Q: The target is a carbohydrate kinase PfkB domain-containing protein from Sordariomyceta.

Target sequence: MIQNEIETGVAVILVEESTGENRILLHGGANYSLSPSQFLAIPNPKPSLLILQLEIPLQTTLQILKVAHEAGIEILLNPAPAIELPAEAYTNLRHLILNETEASILSGYSVEQIKNYSLLPIAAQHFHSRGAHNVVITLGSHGVFYSQEAGRRGFVKAKKVEVVDTTAAGDTFVGAYALEAMKVDFDIDVAVRKANAAAAKAVGKRGAQEAIPWADEVGPI

Starting minibinder sequence: MSEEDIEDFRKLVRKLMKKVGAKGKPEFKPDDNEFNAVLPKAEIGAPLYDITGEFDEDTVTVELTKYEGTEERTIRLRLTYEEFRRLA

The two are predicted to dock like this:
């Protein structure tokens, strides 16, 4: 069990609201042979949030989604790497976080259309119409767009940083967003702004900090 | 960040919004040494905005960025606290 860190290549993370503890169930590299029959229930204690990436076989992913929904567990899906998903993957999805390439692949809009700020709400509406409640599209150096099912939308400008490892920035964004997403007073704008700031610090700590920073390591740059 | 800082930020944001033609009622979100404004429920096709206040030891930076089409345009005010009070 990983206490308060999110590692690269992690496919499934269970987060417990009352303790803040993380449990890593599946690691992408080691999990390619896993079958759906191995996931008939979510382990106790029941988590407040399940974070899911697409580092495991699709059928295993769909089984995990099914049992999590049956248990009433909220799901954050980060479809990295992007693969085409059936309609049931989006049904009652609490949070969908994806980059511009993943948004392009999964929505059918071109990357150029995704980068058009006037068209972003339409791309997000595609995901809302499929069942996602909160849609967050990261646009690299341009910033982060967010949209809620009820029509609340915003854009958060990117922090200016030196060029560094962008892989760690994505995982850092998801982790920081998830911490905010579990709060009783969850506000998507606050969540996106905090995740954006955390990701910017990860990008700025090149070399000596090739590991993803966590809440207890996030401080002065 | 004092309650006076928060109130003056609210006033300045509304003035900036009027100047650029931004529509809607902003929601203000404090966070540490930042204070942000959100324009919820933007119509599809309408501009998107990021409106921030950053409060450091000597200065207040107020920034409004407009996102429309493929362009972003920014009004940035870097102010002493005296200037900030006066402009609000």
């Amino acid at each position: 069990m990983i206490q308060n860190e999110i590692e690269t290549g992690v496919a499934v993370i269970l987060v417990e609201e009352s303790t803040g503890e993380n449990r890593i169930l599946l690691h992408g590299g080691a999990n390619y042979s896993l079958s759906p029959s191995q996931f008939l229930a979510i382990p106790n204690p029941k988590p407040s949030l399940l974070i899911l990436q697409l580092e495991i076989p699709l059928q295993t992913t769909l089984q995990i989604l099914k049992v999590a929904h049956e248990a009433g567990i909220e799901i954050l899906l980060n479809p990295a790497p992007a693969i085409e998903l059936p309609a049931e993957a989006y049904t009652n999805l609490r949070h969908l976080i994806l980059n511009e390439t993943e948004a392009s692949i999964l929505s059918g809009y071109s990357v150029e259309q995704i980068k058009n700020y006037s068209l972003l709400p339409i791309a997000a509406q595609h995901f809302h119409s499929r069942g996602a409640h909160n849609v967050v599209i990261t646009l690299g150096s341009h910033g982060v767009f967010y949209s809620q099912e009820a029509g609340r939308r915003g854009f958060v400008k990117a922090k200016k940083v030196e060029v560094v490892d962008t892989t760690a920035a994505g995982d850092t964004f998801v982790g920081a967003y998830a911490l905010e997403a579990m709060k009783v007073d969850f506000d998507i704008d606050v969540a996106v702004r905090k995740a954006n700031a955390a990701a910017a610090k990860a990008v700025g700590k090149r070399g000596a900090q090739e590991a993803i920073p966590w809440a207890d390591e996030v401080g002065p740059i | 960040m004092s309650e006076e800082d928060i109130e003056d930020f609210r006033k300045l944001v509304r003035k900036l919004m009027k100047k650029v033609g931004a529509k809607g009622k902003p929601e203000f979100k404090p966070d540490d040494n930042e204070f942000n404004a959100v324009l919820p429920k933007a119509e599809i096709g309408a501009p998107l905005y990021d409106i921030t206040g950053e409060f450091d030891e000597d200065t207040v930076t107020v920034e409004l960025t407009k996102y429309e089409g493929t362009e972003e345009r920014t009004i940035r005010l870097r102010l002493t606290y005296e200037e900030f009070r006066r402009l609000a």

A: All structures and outcomes here are computed predictions, with no lab measurement behind them.

Q: The binder's strand residue Glu63 forms a salt bridge with the target's Lys157. Is E63R predicted to outperform the starting design at binding?

A: No, it is predicted to underperform badly. No reliable pose emerges, but swapping an attraction to that lysine for a like charge is a plausible cause.

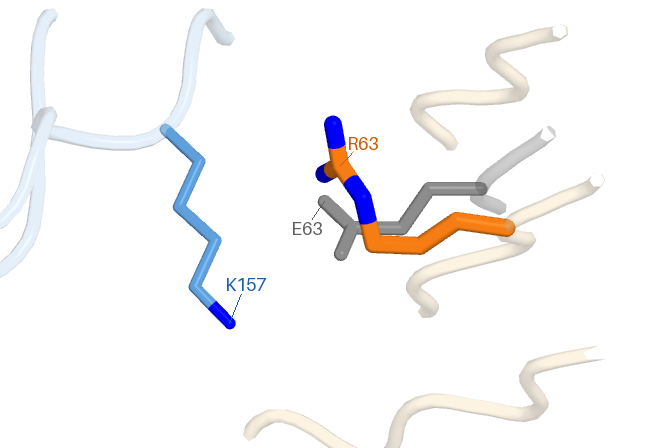
E63R beside the target's Lys157, with the old side chain gray, the new one orange and target residues blue. Dashes in these pictures mark polar contacts in a single prediction; only those that persist from model to model count as bonds in the text.

Q: The binder's Tyr67 rests against the target's Tyr117 and Phe155. Is Y67N expected to bind less well than the starting design?

A: Yes, much weaker binding is predicted, and the binder's placement becomes uncertain. A small, polar asparagine probably cannot replace a broad ring against two aromatic neighbours.

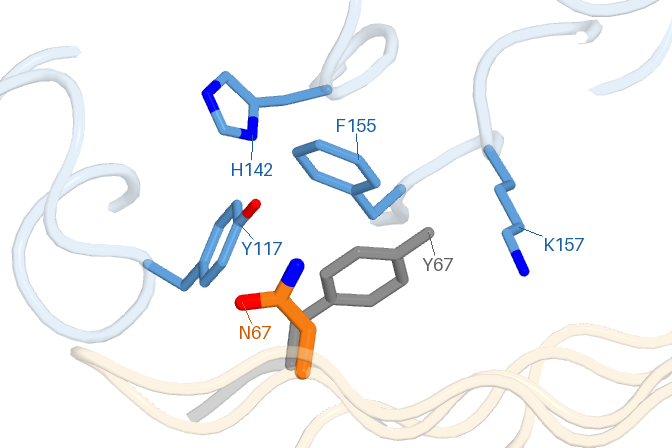
Y67N with the target's Tyr117, His142, Phe155 and Lys157.

Q: In the binder's loops, Pro40 touches the target's Arg152, and Thr70 its Asn116. Which way does P40F/T70E shift predicted affinity?

A: Sharply downward, with no dependable complex to inspect. Losing proline's rigidity or adding a charge could matter, but the two effects cannot be separated.

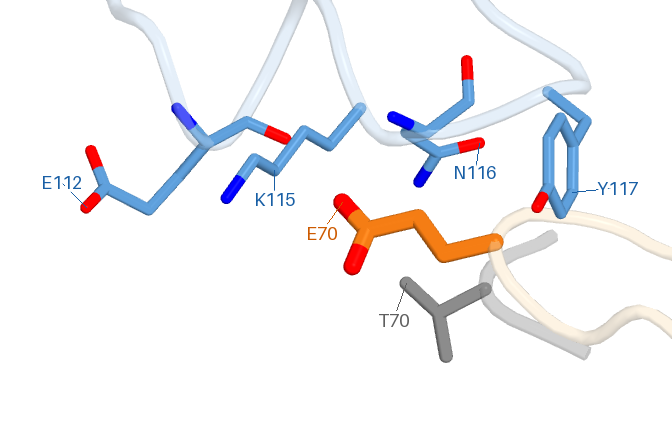
T70E near the target's Glu112, Lys115, Asn116 and Tyr117.

Q: E43G/Y67H changes the same binder tyrosine, plus loop residue Glu43, which grazes the target's Arg153. Should it outperform the starting design?

A: No, it is predicted to fall far short and finds no convincing pose. Histidine's smaller, more polar ring may cover the aromatic patch poorly, echoing Y67N, though the glycine could also contribute.

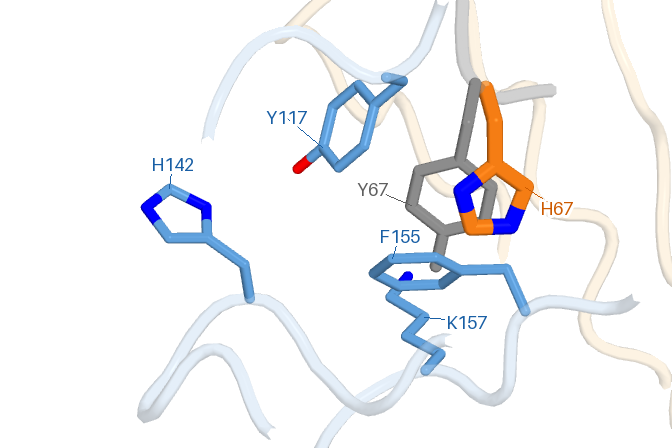
Y67H with the target's Tyr117, His142, Phe155 and Lys157.

Q: Glu34, on a binder strand, pairs with the target's Lys159. Would one expect E34S to bind less well?

A: Yes, far less well in the prediction. The pose is too uncertain to read, but serine is short and neutral, so losing the salt bridge is the likely explanation.

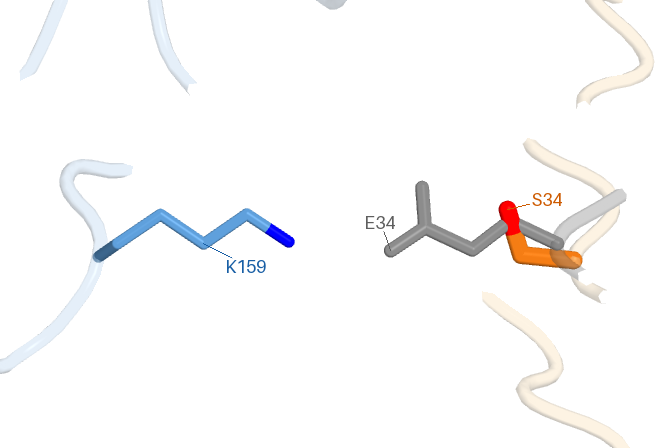
E34S beside the target's Lys159.

Q: The binder's Glu27 forms a salt bridge with the target's Arg152. Its Asp50 forms another with Arg193, touches Val156 and hydrogen-bonds to the Lys157 backbone. Where does E27D/D50N move predicted affinity?

A: Steeply down, leaving no trustworthy pose. Both mutations look mild, yet one shortens an acid's reach and the other removes a charge. Either could be responsible.

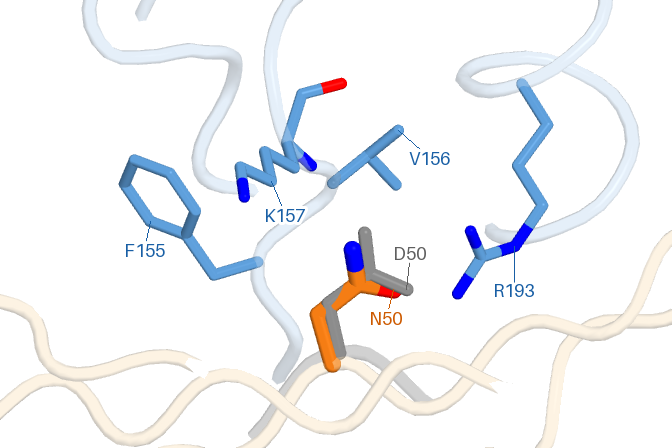
D50N among the target's Phe155, Val156, Lys157 and Arg193.

Q: The binder's loop residue Leu39 brushes the target's Arg153, while strand residue Leu48 sits against Phe145 and Phe155. Is L39M/L48F predicted to beat the starting design?

A: No, it underperforms in the model. Met39 still only brushes Arg153. Phe48 keeps leucine's partners and reaches the target's Pro121, Arg153 and Gly154, but the binder's Asp50 leaves Val156 and its Arg76 approaches the like-charged Lys160. The bigger ring may displace the binder, although it is not tested alone.

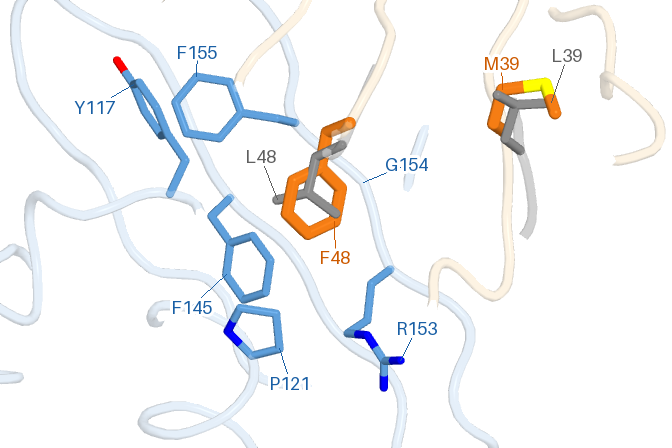
L39M/L48F with the target's Pro121, Phe145, Arg153, Gly154 and Phe155.

Q: The binder's Lys41 skims the target from Ala150 to Arg153, and its Ile51 makes no lasting contact. Is K41S/I51D expected to bind less well than the starting design?

A: Yes, drastically weaker binding is predicted, without a credible pose. The contacts do not explain it. Perhaps aspartate, replacing a hydrophobic strand residue, unsettles the binder's own fold.

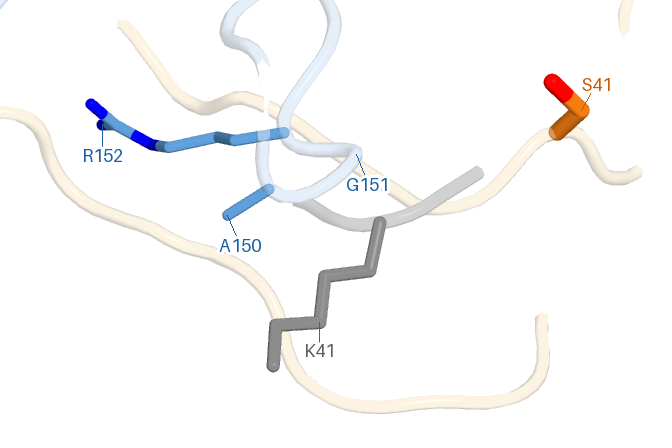
K41S near the target's Ala150, Gly151 and Arg152.

Q: Arg73 lies on a binder strand with no steady hold on the target. Which direction does R73K take predicted affinity?

A: Upward, making this the best design so far, and the next variants carry R73K. Lys73 makes no steady contact either. The binder's Leu48 now touches the target's Arg153, so any benefit seems indirect.

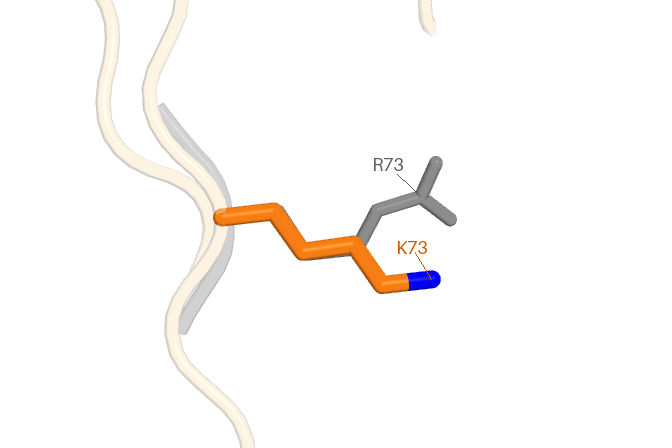
R73K, with no target residue close enough to be drawn.

Q: The binder's Lys41 now grazes the target's Gly151 and Arg152, and Leu87, in a binder helix, has no stable contact. Should K41G/L87Y outperform the best design so far?

A: No, they are predicted to perform alike, so neither mutation is kept. Gly41's backbone hydrogen-bonds to the target's Arg153 while the binder's Pro40 loses its backbone bond there, possibly an even trade. The binder's Asn36 gains a hydrogen bond to Arg193, and Tyr87 finds no steady partner.

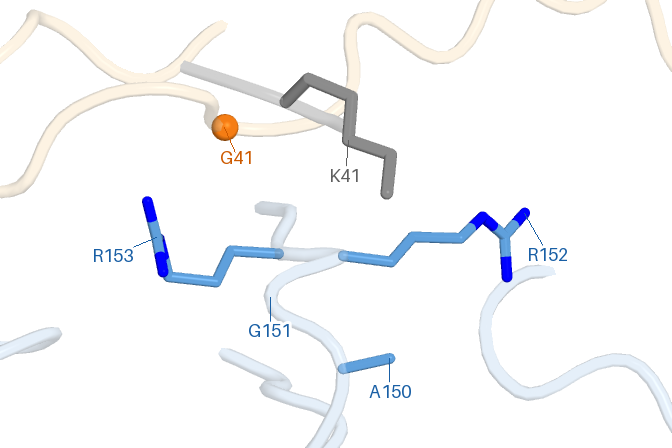
K41G with the target's Ala150, Gly151, Arg152 and Arg153.

Q: Arg86, in that same helix, has no regular contact with the target. Would one expect R86E to bind less well than the best design so far?

A: Yes, weaker binding is predicted, and it is dropped. Glu86 has no regular contact either, though the binder's Leu48 loses the target's Arg153. How the charge reversal acts is unclear.

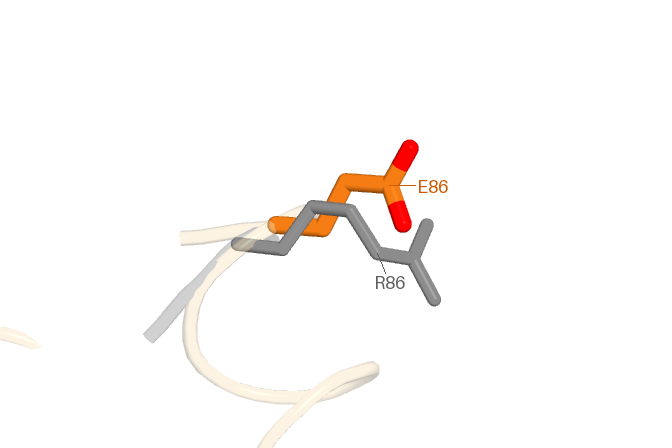
R86E, with no target residue within drawing range.

Q: What about K41G alone, removing the binder lysine that skims the target's Gly151 and Arg152? Which way does predicted affinity move?

A: Neither way, so the lysine stays. Gly41 lightly touches those residues and Arg153, and the binder's Pro40 again loses its backbone bond. This side chain apparently contributes little, which casts more suspicion on I51D in K41S/I51D.

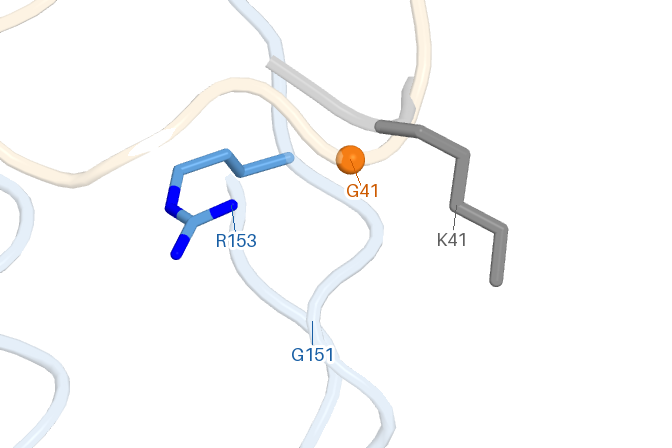
K41G beside the target's Gly151 and Arg153.

Q: E27D/E63W alters the binder's salt bridges to the target's Arg152 and Lys157. Is it predicted to outperform the best design so far?

A: No, it is predicted to do far worse, with no reliable placement. Tryptophan, like arginine earlier, offers Lys157 no negative charge, though the shortened acid at 27 may share the blame.

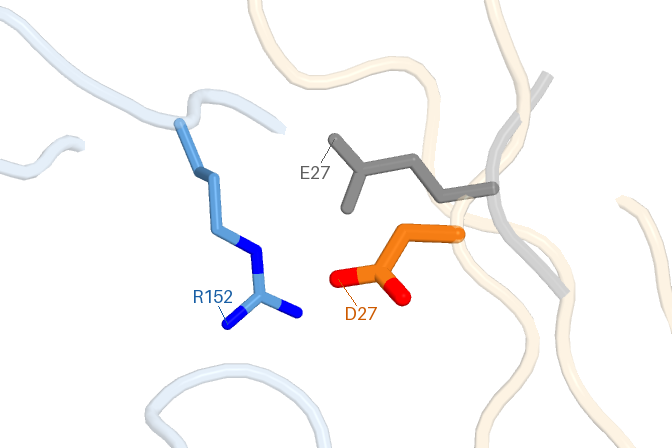
E27D beside the target's Arg152.

Q: The binder's strand residue Val38 leans on the target's Asp189, and loop residue Ile44 on Pro121 and Ile122. Is V38K/I44F expected to bind less well than the best design so far?

A: Yes, a large loss is predicted. Lys38 still touches Asp189 and gains a salt bridge with the target's Asp187, but sits near the positive Arg152. Phe44 adds Gln125 to isoleucine's partners, while the binder's Pro40 and Leu48 lose their links to Arg153. Repulsion or extra bulk may outweigh the new contacts.

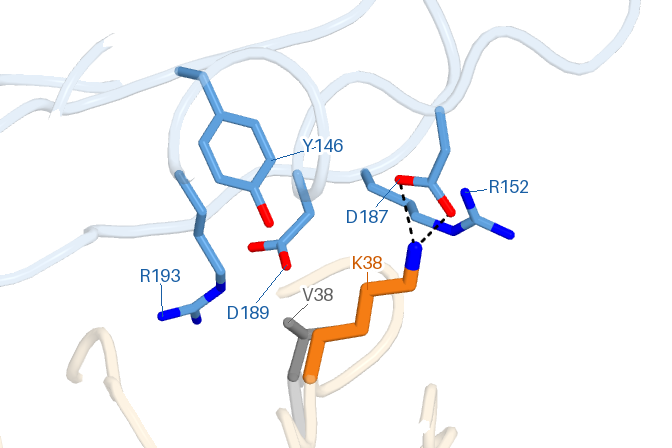
V38K among the target's Tyr146, Arg152, Asp187, Asp189 and Arg193.

Q: Thr65, on a binder strand, hydrogen-bonds to the target's Lys157. How does T65S shift predicted affinity?

A: Downward, so it is set aside. Ser65 keeps the bond and the binder's Asp31 reaches the target's Lys194, but Glu72 loses its hold on the target's Tyr117, and Leu48 on Arg153. Threonine's branched shape, which favors strands, may help keep this face in position.

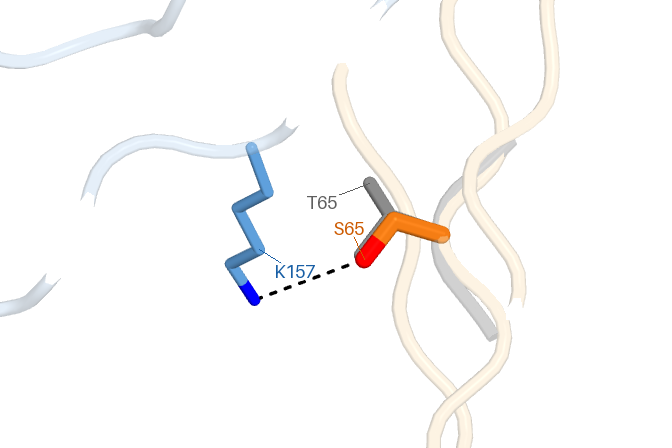
T65S beside the target's Lys157.

Q: E27L changes only the binder glutamate paired with the target's Arg152. Should it outperform the best design so far?

A: No, it is predicted to underperform by a wide margin. Leu27 scarcely reaches Arg152, and the binder's Leu48 slips off Arg153. This points to the salt bridge as important, though it leaves open whether aspartate could serve.

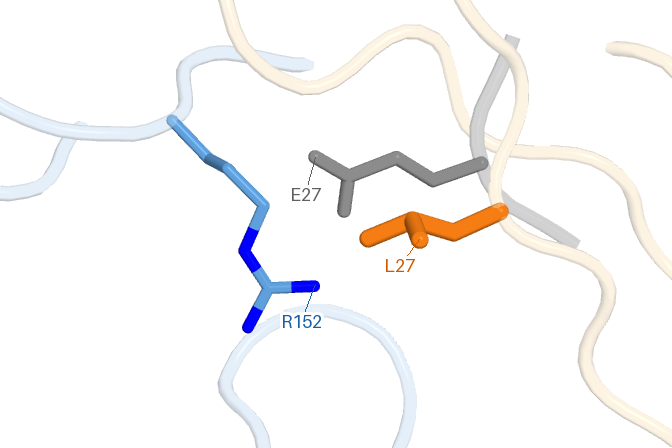
E27L beside the target's Arg152.

Q: Neither the binder's loop residue Asp32 nor its helical Leu87 has a steady target contact. Would one expect D32G/L87Y to bind less well than the best design so far?

A: No, better binding is expected, and both mutations are kept. Gly32 makes no steady contact, but Tyr87 lies against the target's Ile221. The binder's Arg76 also gains a salt bridge with Glu210 and touches Ile212, suggesting a fuller grip on the target's C-terminal stretch. L87Y brought no predicted gain alongside K41G, so the tyrosine cannot take sole credit.

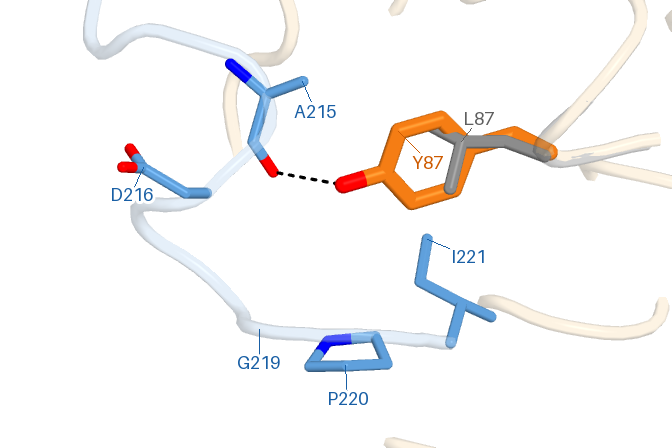
L87Y with the target's Ala215, Asp216, Gly219, Pro220 and Ile221.

Q: Which design comes out best overall?

A: The one carrying D32G/R73K/L87Y, which has a confidently modelled interface and is predicted to bind far better than the start.

Its sequence: MSEEDIEDFRKLVRKLMKKVGAKGKPEFKPDGNEFNAVLPKAEIGAPLYDITGEFDEDTVTVELTKYEGTEEKTIRLRLTYEEFRRYA

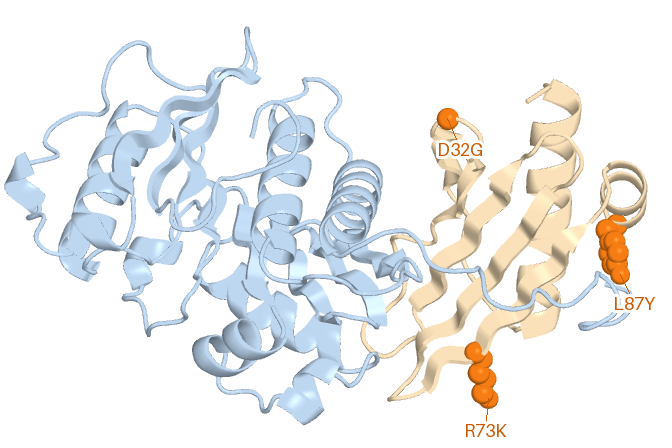
The whole final complex, with the target pale blue, the binder pale orange and side chains that differ from the start as orange spheres.

Q: What does this target want from a binder?

A: The predictions favor acidic side chains facing its basic residues: the binder's Glu27 at Arg152, Glu34 at Lys159 and Glu63 at Lys157, each supported by a single mutation. Asp50 at Arg193 fits the pattern but is changed only in a pair.

They also favor a large aromatic ring at binder position 67, against the target's Tyr117 and Phe155, and threonine over serine at 65. Moderately sized hydrophobic residues seem to suit 38, 44 and 48, although that evidence comes from paired mutations. In the final model, the binder's Lys15, Leu16, Lys19, Ile75, Arg76, Arg78 and Tyr87 also cover the target's C-terminal stretch, including Ile212, Val218 and Ile221.

The predictions argue against neutralizing or reversing those acids, shrinking Tyr67, making position 86 acidic and, less certainly, putting a charge at 51. Extra contacts are not enough either, since the variants with bulkier residues at 38, 44 and 48 gain some and are still predicted to bind more weakly.